# Fitting a minibinder to a RimJ/RimL family acetyltransferase

The target is a RimJ/RimL family protein N-acetyltransferase from Flavobacteriales, possibly a single domain of it. All structures and binding effects here are model predictions, and experiments might show something different.

Target sequence: MEVTIRPLEENDAKISYLWRNDIEIWKYTGSKPTQAITYEIEKEWIKKVLKRENEIRFAICVGDNNEYVGNVQLTNITKTDAEFHIFVGNKEFHNKGIGTKATNLILNYSDKVLQLKIVYLFVNKENVAAIKSYKKCGFYEIERNKEQLKLIIKL

Starting binder, 65 residues: MLFDDLDSPEDRRIFRRFLRAPKKRRISASEIDELAAEFRRLRADLLRRSRGGDDDDDDDDDDRR

Modelled complex:
């Protein structure tokens, strides 16, 4: 299954707000929403984050129809480093290698286009599946605290 | 090392537009090398523009050699 990325758009909120209302996506976070996320709430949030200057945000798309299935982004971009975040919101595409393929796409973009030297991420220690996937992509652990690991890859 | 080298607000806007560019909405693994080449060309062009004095051709350097 082909995986591509494209710039995230405000109208992607038409799909992504549905993912935000799925309690499973908040499993490893401390910030579960207290009320339903509407399309308008999600759209305003996307609009706000797209204005941030040190971030680049993409939609993850799959297959011939370019079905929008998740988000991937780099934040805190400096000359040499960026923080990586990924979220496959459509559960039908979990465990199908989509996250790994999108991660490798972003790592290649970071290396060849942005010319970064280090990409890092934070992951909950209990999220064993995500940790395994990140290590398969070449990330390795450099720090940990009570709840999280910090993983890096040198490009 | 691109953000700090581009001090002009317009050059930063052009750079951001490229990174967010709609030229090819679908970026696969096969397009990354092409995008990297486009990025290198754009960055070189922007750096040349921001250093305005380089456009005077540096003919003095050739004469001094």

In the binder's first helix, L19 rests against target I56 and L114, while R16 forms a salt bridge with target E53. In the following loop, I27 packs against target I5 and hydrogen-bonds with it backbone to backbone. The second helix lays I32, L35, A36 and F39 along the target helix spanning L105 to V113, and D33 pairs with target K112.

Each round edits the template, the best design so far.

## 1. What does I27V/D45E do?

The modelled interaction gets much weaker, and the template stays. No reliable pose emerges. Valine shortens the loop side chain that met target I5, while D45, in the second helix, had no steady contact. With both edits made together, neither can be blamed alone.

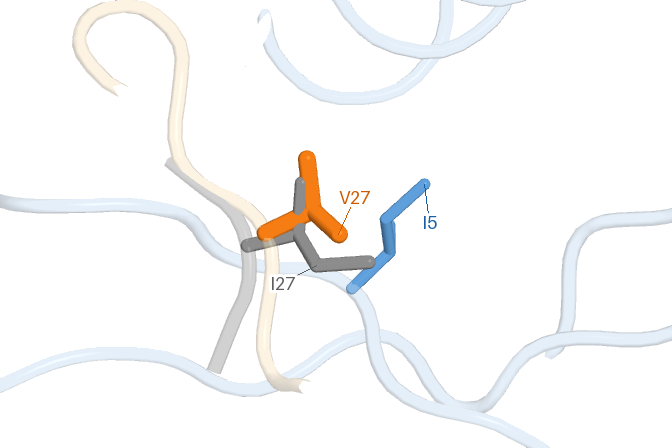
I27V beside target I5, with the old side chain gray, the new one orange and target residues blue, as in all close-ups. These views use one predicted model apiece and draw its polar contacts as dashes; only those that persist from model to model count as bonds in the text.

## 2. How does P22A/R26H fare?

It scores far above the template and replaces it. The binder shifts: A22, in the first helix, makes a backbone hydrogen bond to target Y109 where proline had no steady contact. Loop residue 26 gives up target E2, T4 and N66 to pack against R6 and P7.

Binder F15 gains target T78 and K79, and F18 gains L114, while L19 and R20 lose their earlier partners. Removing proline may free the helix backbone, and histidine may sit more easily than arginine beside the target's positive R6, but their contributions cannot be separated.

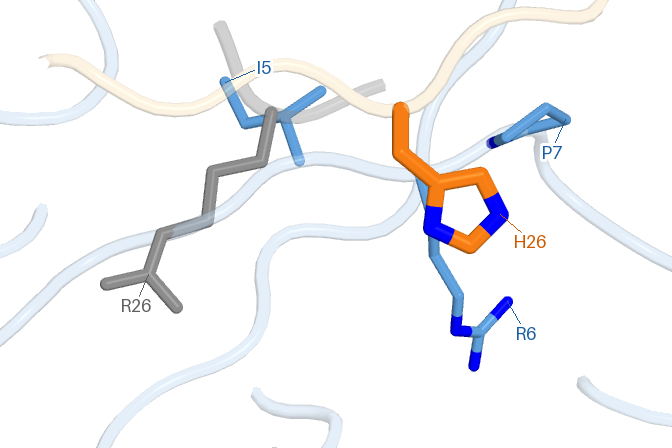
R26H near target I5, R6 and P7, with the old binder laid onto the new pose.

## 3. What follows from D7L/S28A?

The variant falls far below the template and is dropped. Both edits lie in loops. L7 packs against target K79, which aspartate only grazed, while A28 loses serine's faint contact with target E2. Binder H26 trades target P7 for T4. Losing a negative charge near K79 or the serine hydroxyl could matter, though the contacts do not settle it.

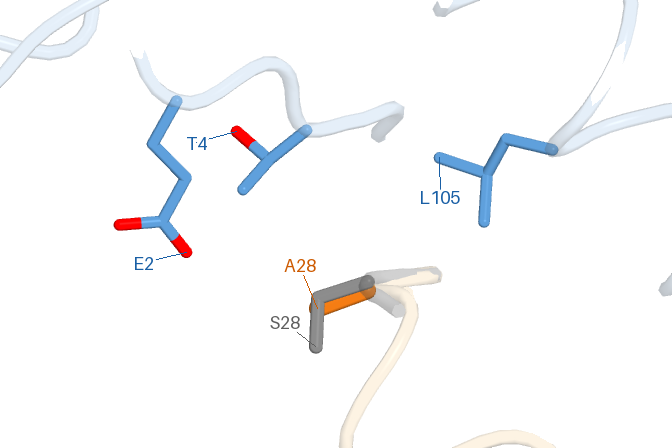
S28A near target E2, T4 and L105.

## 4. What happens with I32A?

The modelled interaction weakens sharply, so isoleucine stays. From the second helix it packed against target N108 and Y109; with alanine, the binder has no dependable placement. A lone methyl group probably cannot fill that space between the helices.

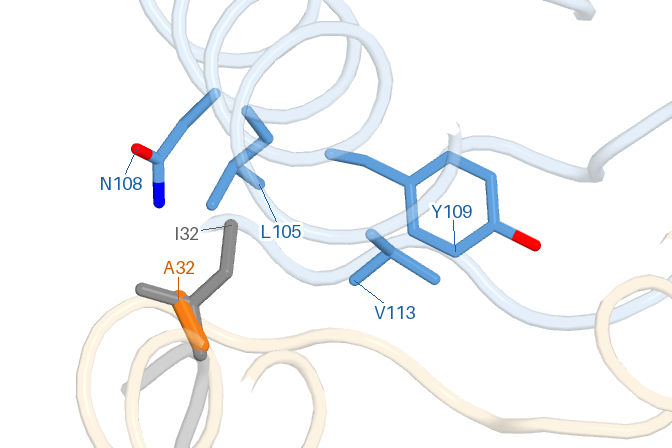
I32A with target L105, N108, Y109 and V113.

## 5. Where does F3N/D4E land?

It scores about level with the template, which is kept. In the opening loop, F3 packed against target K79 and made a backbone hydrogen bond to it, whereas N3 has no steady partner. Residue 4 stays acidic and peripheral, brushing target K117 instead of K79 and T80. The F3 contacts therefore seem dispensable.

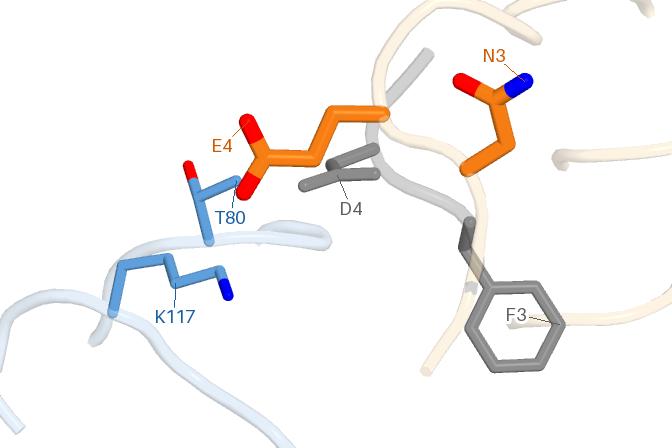
F3N/D4E near target T80 and K117, with the old binder laid onto the new pose.

## 6. How does F15H/D33S compare?

The modelled interaction is far weaker, and the pair is discarded. The binder moves, and first-helix residue 15 leaves target T78 and K79 to pack against I56 and L114 and hydrogen-bond with Y109. In the second helix, neutral serine cannot keep the salt bridge to target K112.

Binder F18, L19 and A22 also lose their holds on target L114, I77 and Y109, respectively. Either edit could be responsible, and the new contacts evidently do not compensate.

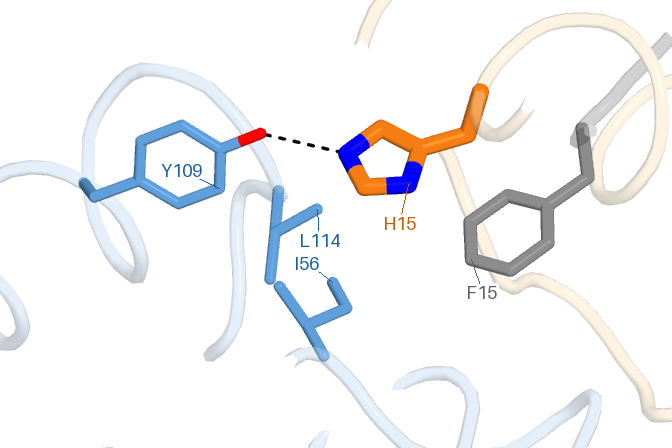
F15H with target I56, Y109 and L114, with the old binder laid onto the new pose.

## 7. What comes of D4I?

It scores far below the template, so D4 remains. This loop aspartate only skimmed target K79 and T80, yet isoleucine leaves the pose uncertain. Since glutamate was tolerated in round 5, an acidic or polar group may suit this lysine-rich neighbourhood better than a hydrophobic one.

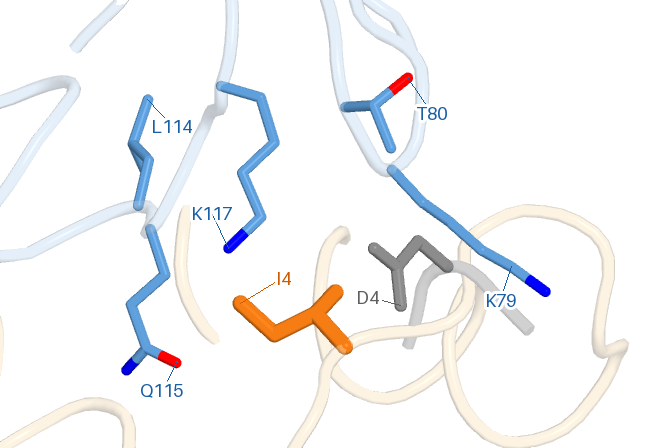
D4I near target K79, T80, L114, Q115 and K117, with the variant laid onto the earlier pose.

## 8. What is the effect of R25G/I32A?

The modelled interaction becomes much weaker, and neither edit is kept. No trustworthy pose is found. Loop residue R25 lay only lightly against target I5, P7 and F58, while alanine again removes the bulk that met target N108 and Y109. I32A did comparable damage alone, so this says little about glycine.

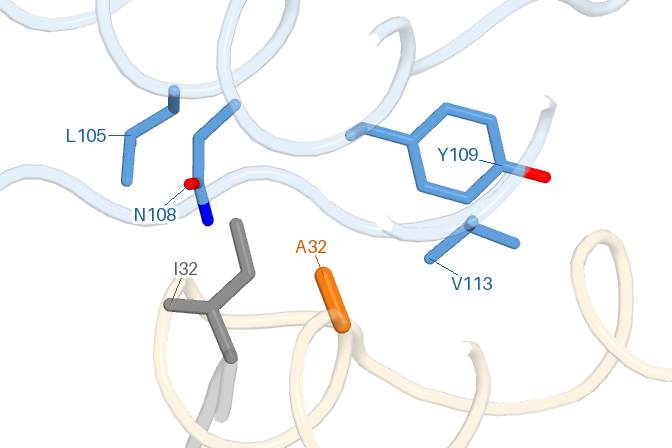
I32A beside target L105, N108, Y109 and V113.

## 9. How does A36Y turn out?

Tyrosine scores far below alanine and is set aside. A36, in the second helix, packed against target K112, and the variant has no convincing pose. The helices probably approach too closely here to admit an aromatic ring.

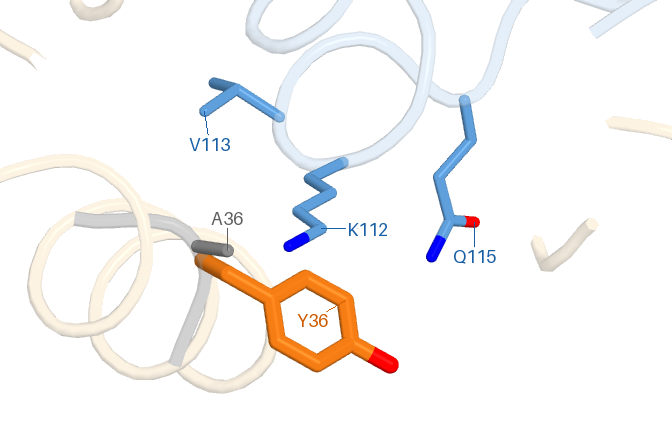
A36Y with target K112, V113 and Q115.

## 10. What does I27V do by itself?

The modelled interaction gets stronger, and this becomes the template. Valine keeps the loop's backbone pairing with target I5 and packs against the same I5, F58, L105 and Y109. The contacts do not explain the gain, though a smaller branched side chain may fit this hydrophobic patch more comfortably.

Round 1 included the same edit, so its loss may reflect D45E or the earlier template's different pose.

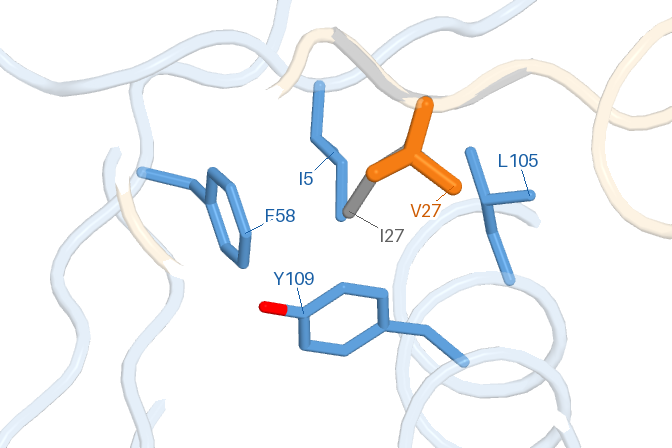
I27V among target I5, F58, L105 and Y109.

## 11. Where does D11S/R25F rank?

It ranks far below the template and is not adopted. In the first helix, S11 gains a hydrogen bond to target K79 where aspartate had no steady contact. In the loop, F25 stays at the fringe of target I5, P7 and F58, as arginine did. The contacts offer no explanation, but removing two charges and leaving a ring poorly buried could be costly.

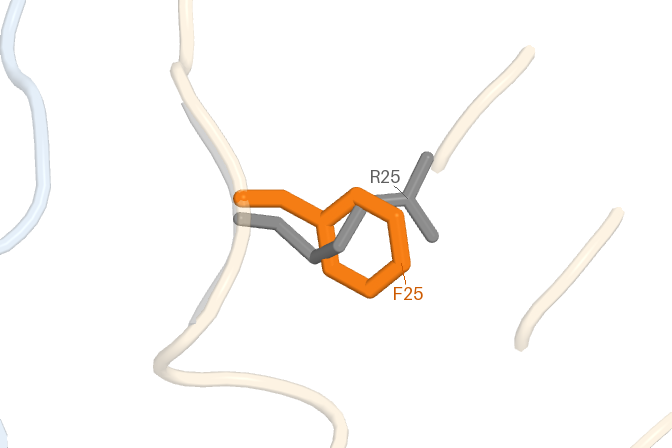
R25F, with no target residue close enough to be drawn.

## 12. What about H26T/D58E?

The modelled interaction is essentially unchanged, and the template holds. T26 keeps the loop against target R6 but no longer packs on P7, while binder M1 picks up target K117. Residue 58, in the third helix, has no steady contact either way. Histidine's ring appears not to be essential.

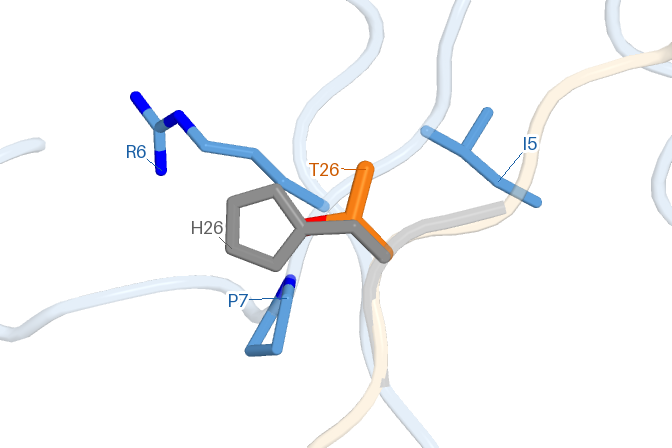
H26T near target I5, R6 and P7.

## 13. How does L35F perform?

It scores well below the template, a large loss, so leucine is retained. L35 packed against target V113 from the second helix, and phenylalanine leaves the binder without a settled pose. Both are hydrophobic, which suggests that the rigid ring is the wrong size or shape.

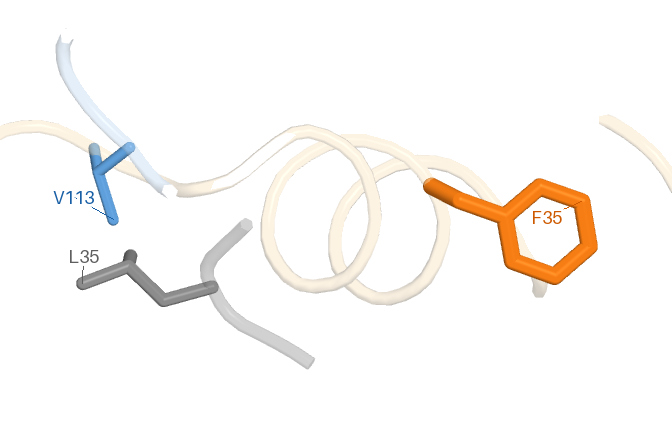
L35F beside target V113, with the variant laid onto the earlier pose.

## 14. What results from F18Y?

The two designs score about the same, and F18 stays. In the first helix, phenylalanine packed against target L114; tyrosine instead packs against V113 and hydrogen-bonds to its backbone. The new bond may simply offset the changed packing and the cost of taking a hydroxyl out of water.

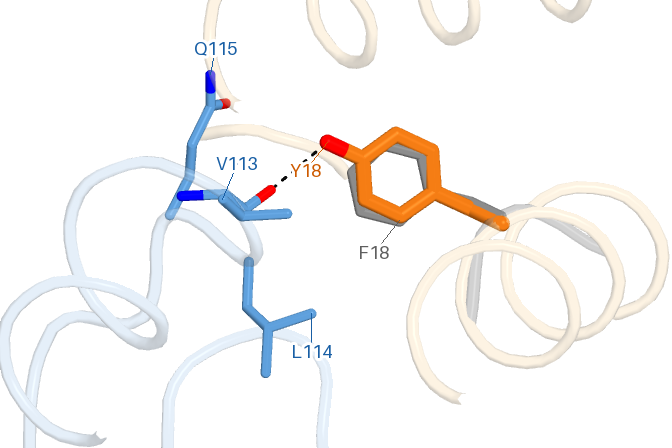
F18Y with target V113, L114 and Q115.

## 15. What does K24R/S28T bring?

The modelled interaction hardly changes, so the template stands. Residue 24, in the first helix, remains positive and only just reaches target P7. In the loop, threonine keeps a hydroxyl and packs against target T4, which serine merely brushed. These conservative edits seem to preserve what matters.

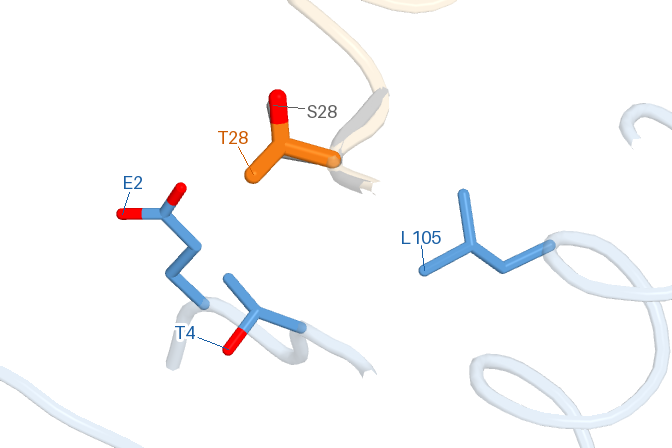
S28T near target E2, T4 and L105.

## 16. How does F39M/R40T score?

It scores on a par with the template and is not carried forward. In the second helix, methionine takes over the packing against target V113, and binder L35 gains target Y109. T40 keeps a slight contact with target Q115 but loses arginine's with K112. A flexible hydrophobic chain appears sufficient at position 39.

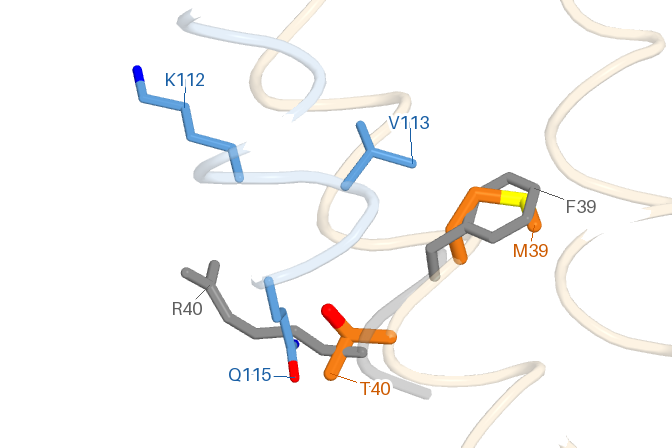
F39M/R40T with target K112, V113 and Q115.

## 17. What is the outcome of A36I?

The modelled interaction gets weaker, and alanine is kept. Isoleucine still packs against target K112, but binder D33 loses its salt bridge to that lysine, despite added packing by S28 on target T4 and L35 on Y109. Together with A36Y, this suggests that extra bulk crowds the meeting of the two helices.

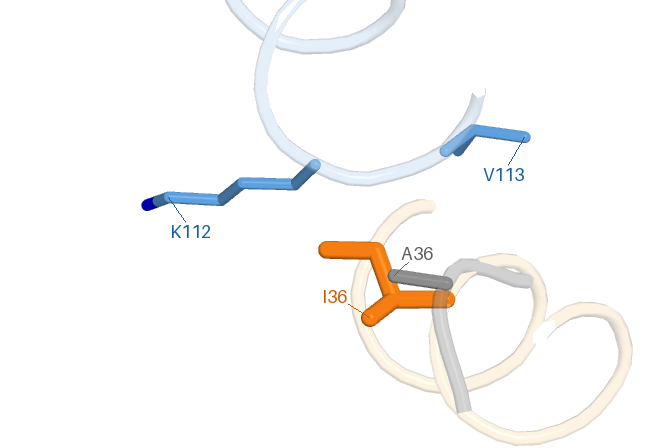
A36I beside target K112 and V113.

## What does this target want from a binder?

The best design is the round 10 template, carrying P22A/R26H/I27V. It scores far above the start and has a confidently predicted interface.

Its sequence: MLFDDLDSPEDRRIFRRFLRAAKKRHVSASEIDELAAEFRRLRADLLRRSRGGDDDDDDDDDDRR

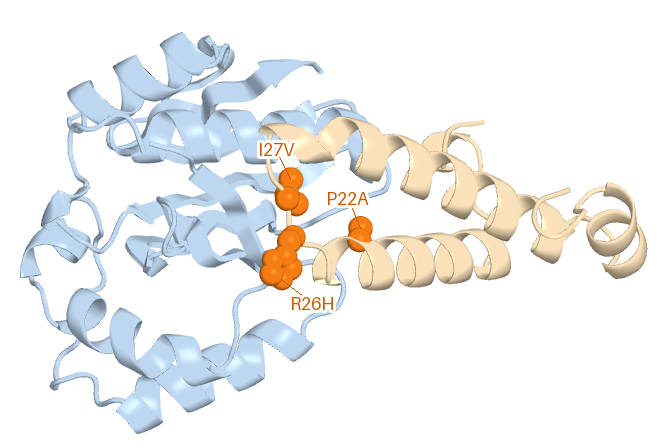
The final complex, with the target pale blue, the binder pale orange and side chains that differ from the start as orange spheres.

The predictions favor a loop that pairs its backbone with target I5 and sets a compact hydrophobic residue, V27, among target I5, F58, L105 and Y109. Beside it, histidine or threonine at 26 rests against target R6.

Along the target helix, they favor the bulk of I32 against N108 and Y109, leucine at 35 and phenylalanine or methionine at 39 against V113, and a small A36 that leaves room for D33 to pair with K112.

In the binder's first helix, the favored arrangement puts F15 against target I77, T78 and K79, an aromatic residue at 18 near target V113 and L114, and A22's backbone against target Y109. Binder R20 adds a salt bridge to target E53, though it was never edited.

The predictions argue against shrinking I32, enlarging A36, or placing a ring at 35 or isoleucine at 4. They also suggest caution in removing aspartates near the target's lysines, although most such edits came in pairs. An added contact alone is no sign of stronger predicted binding.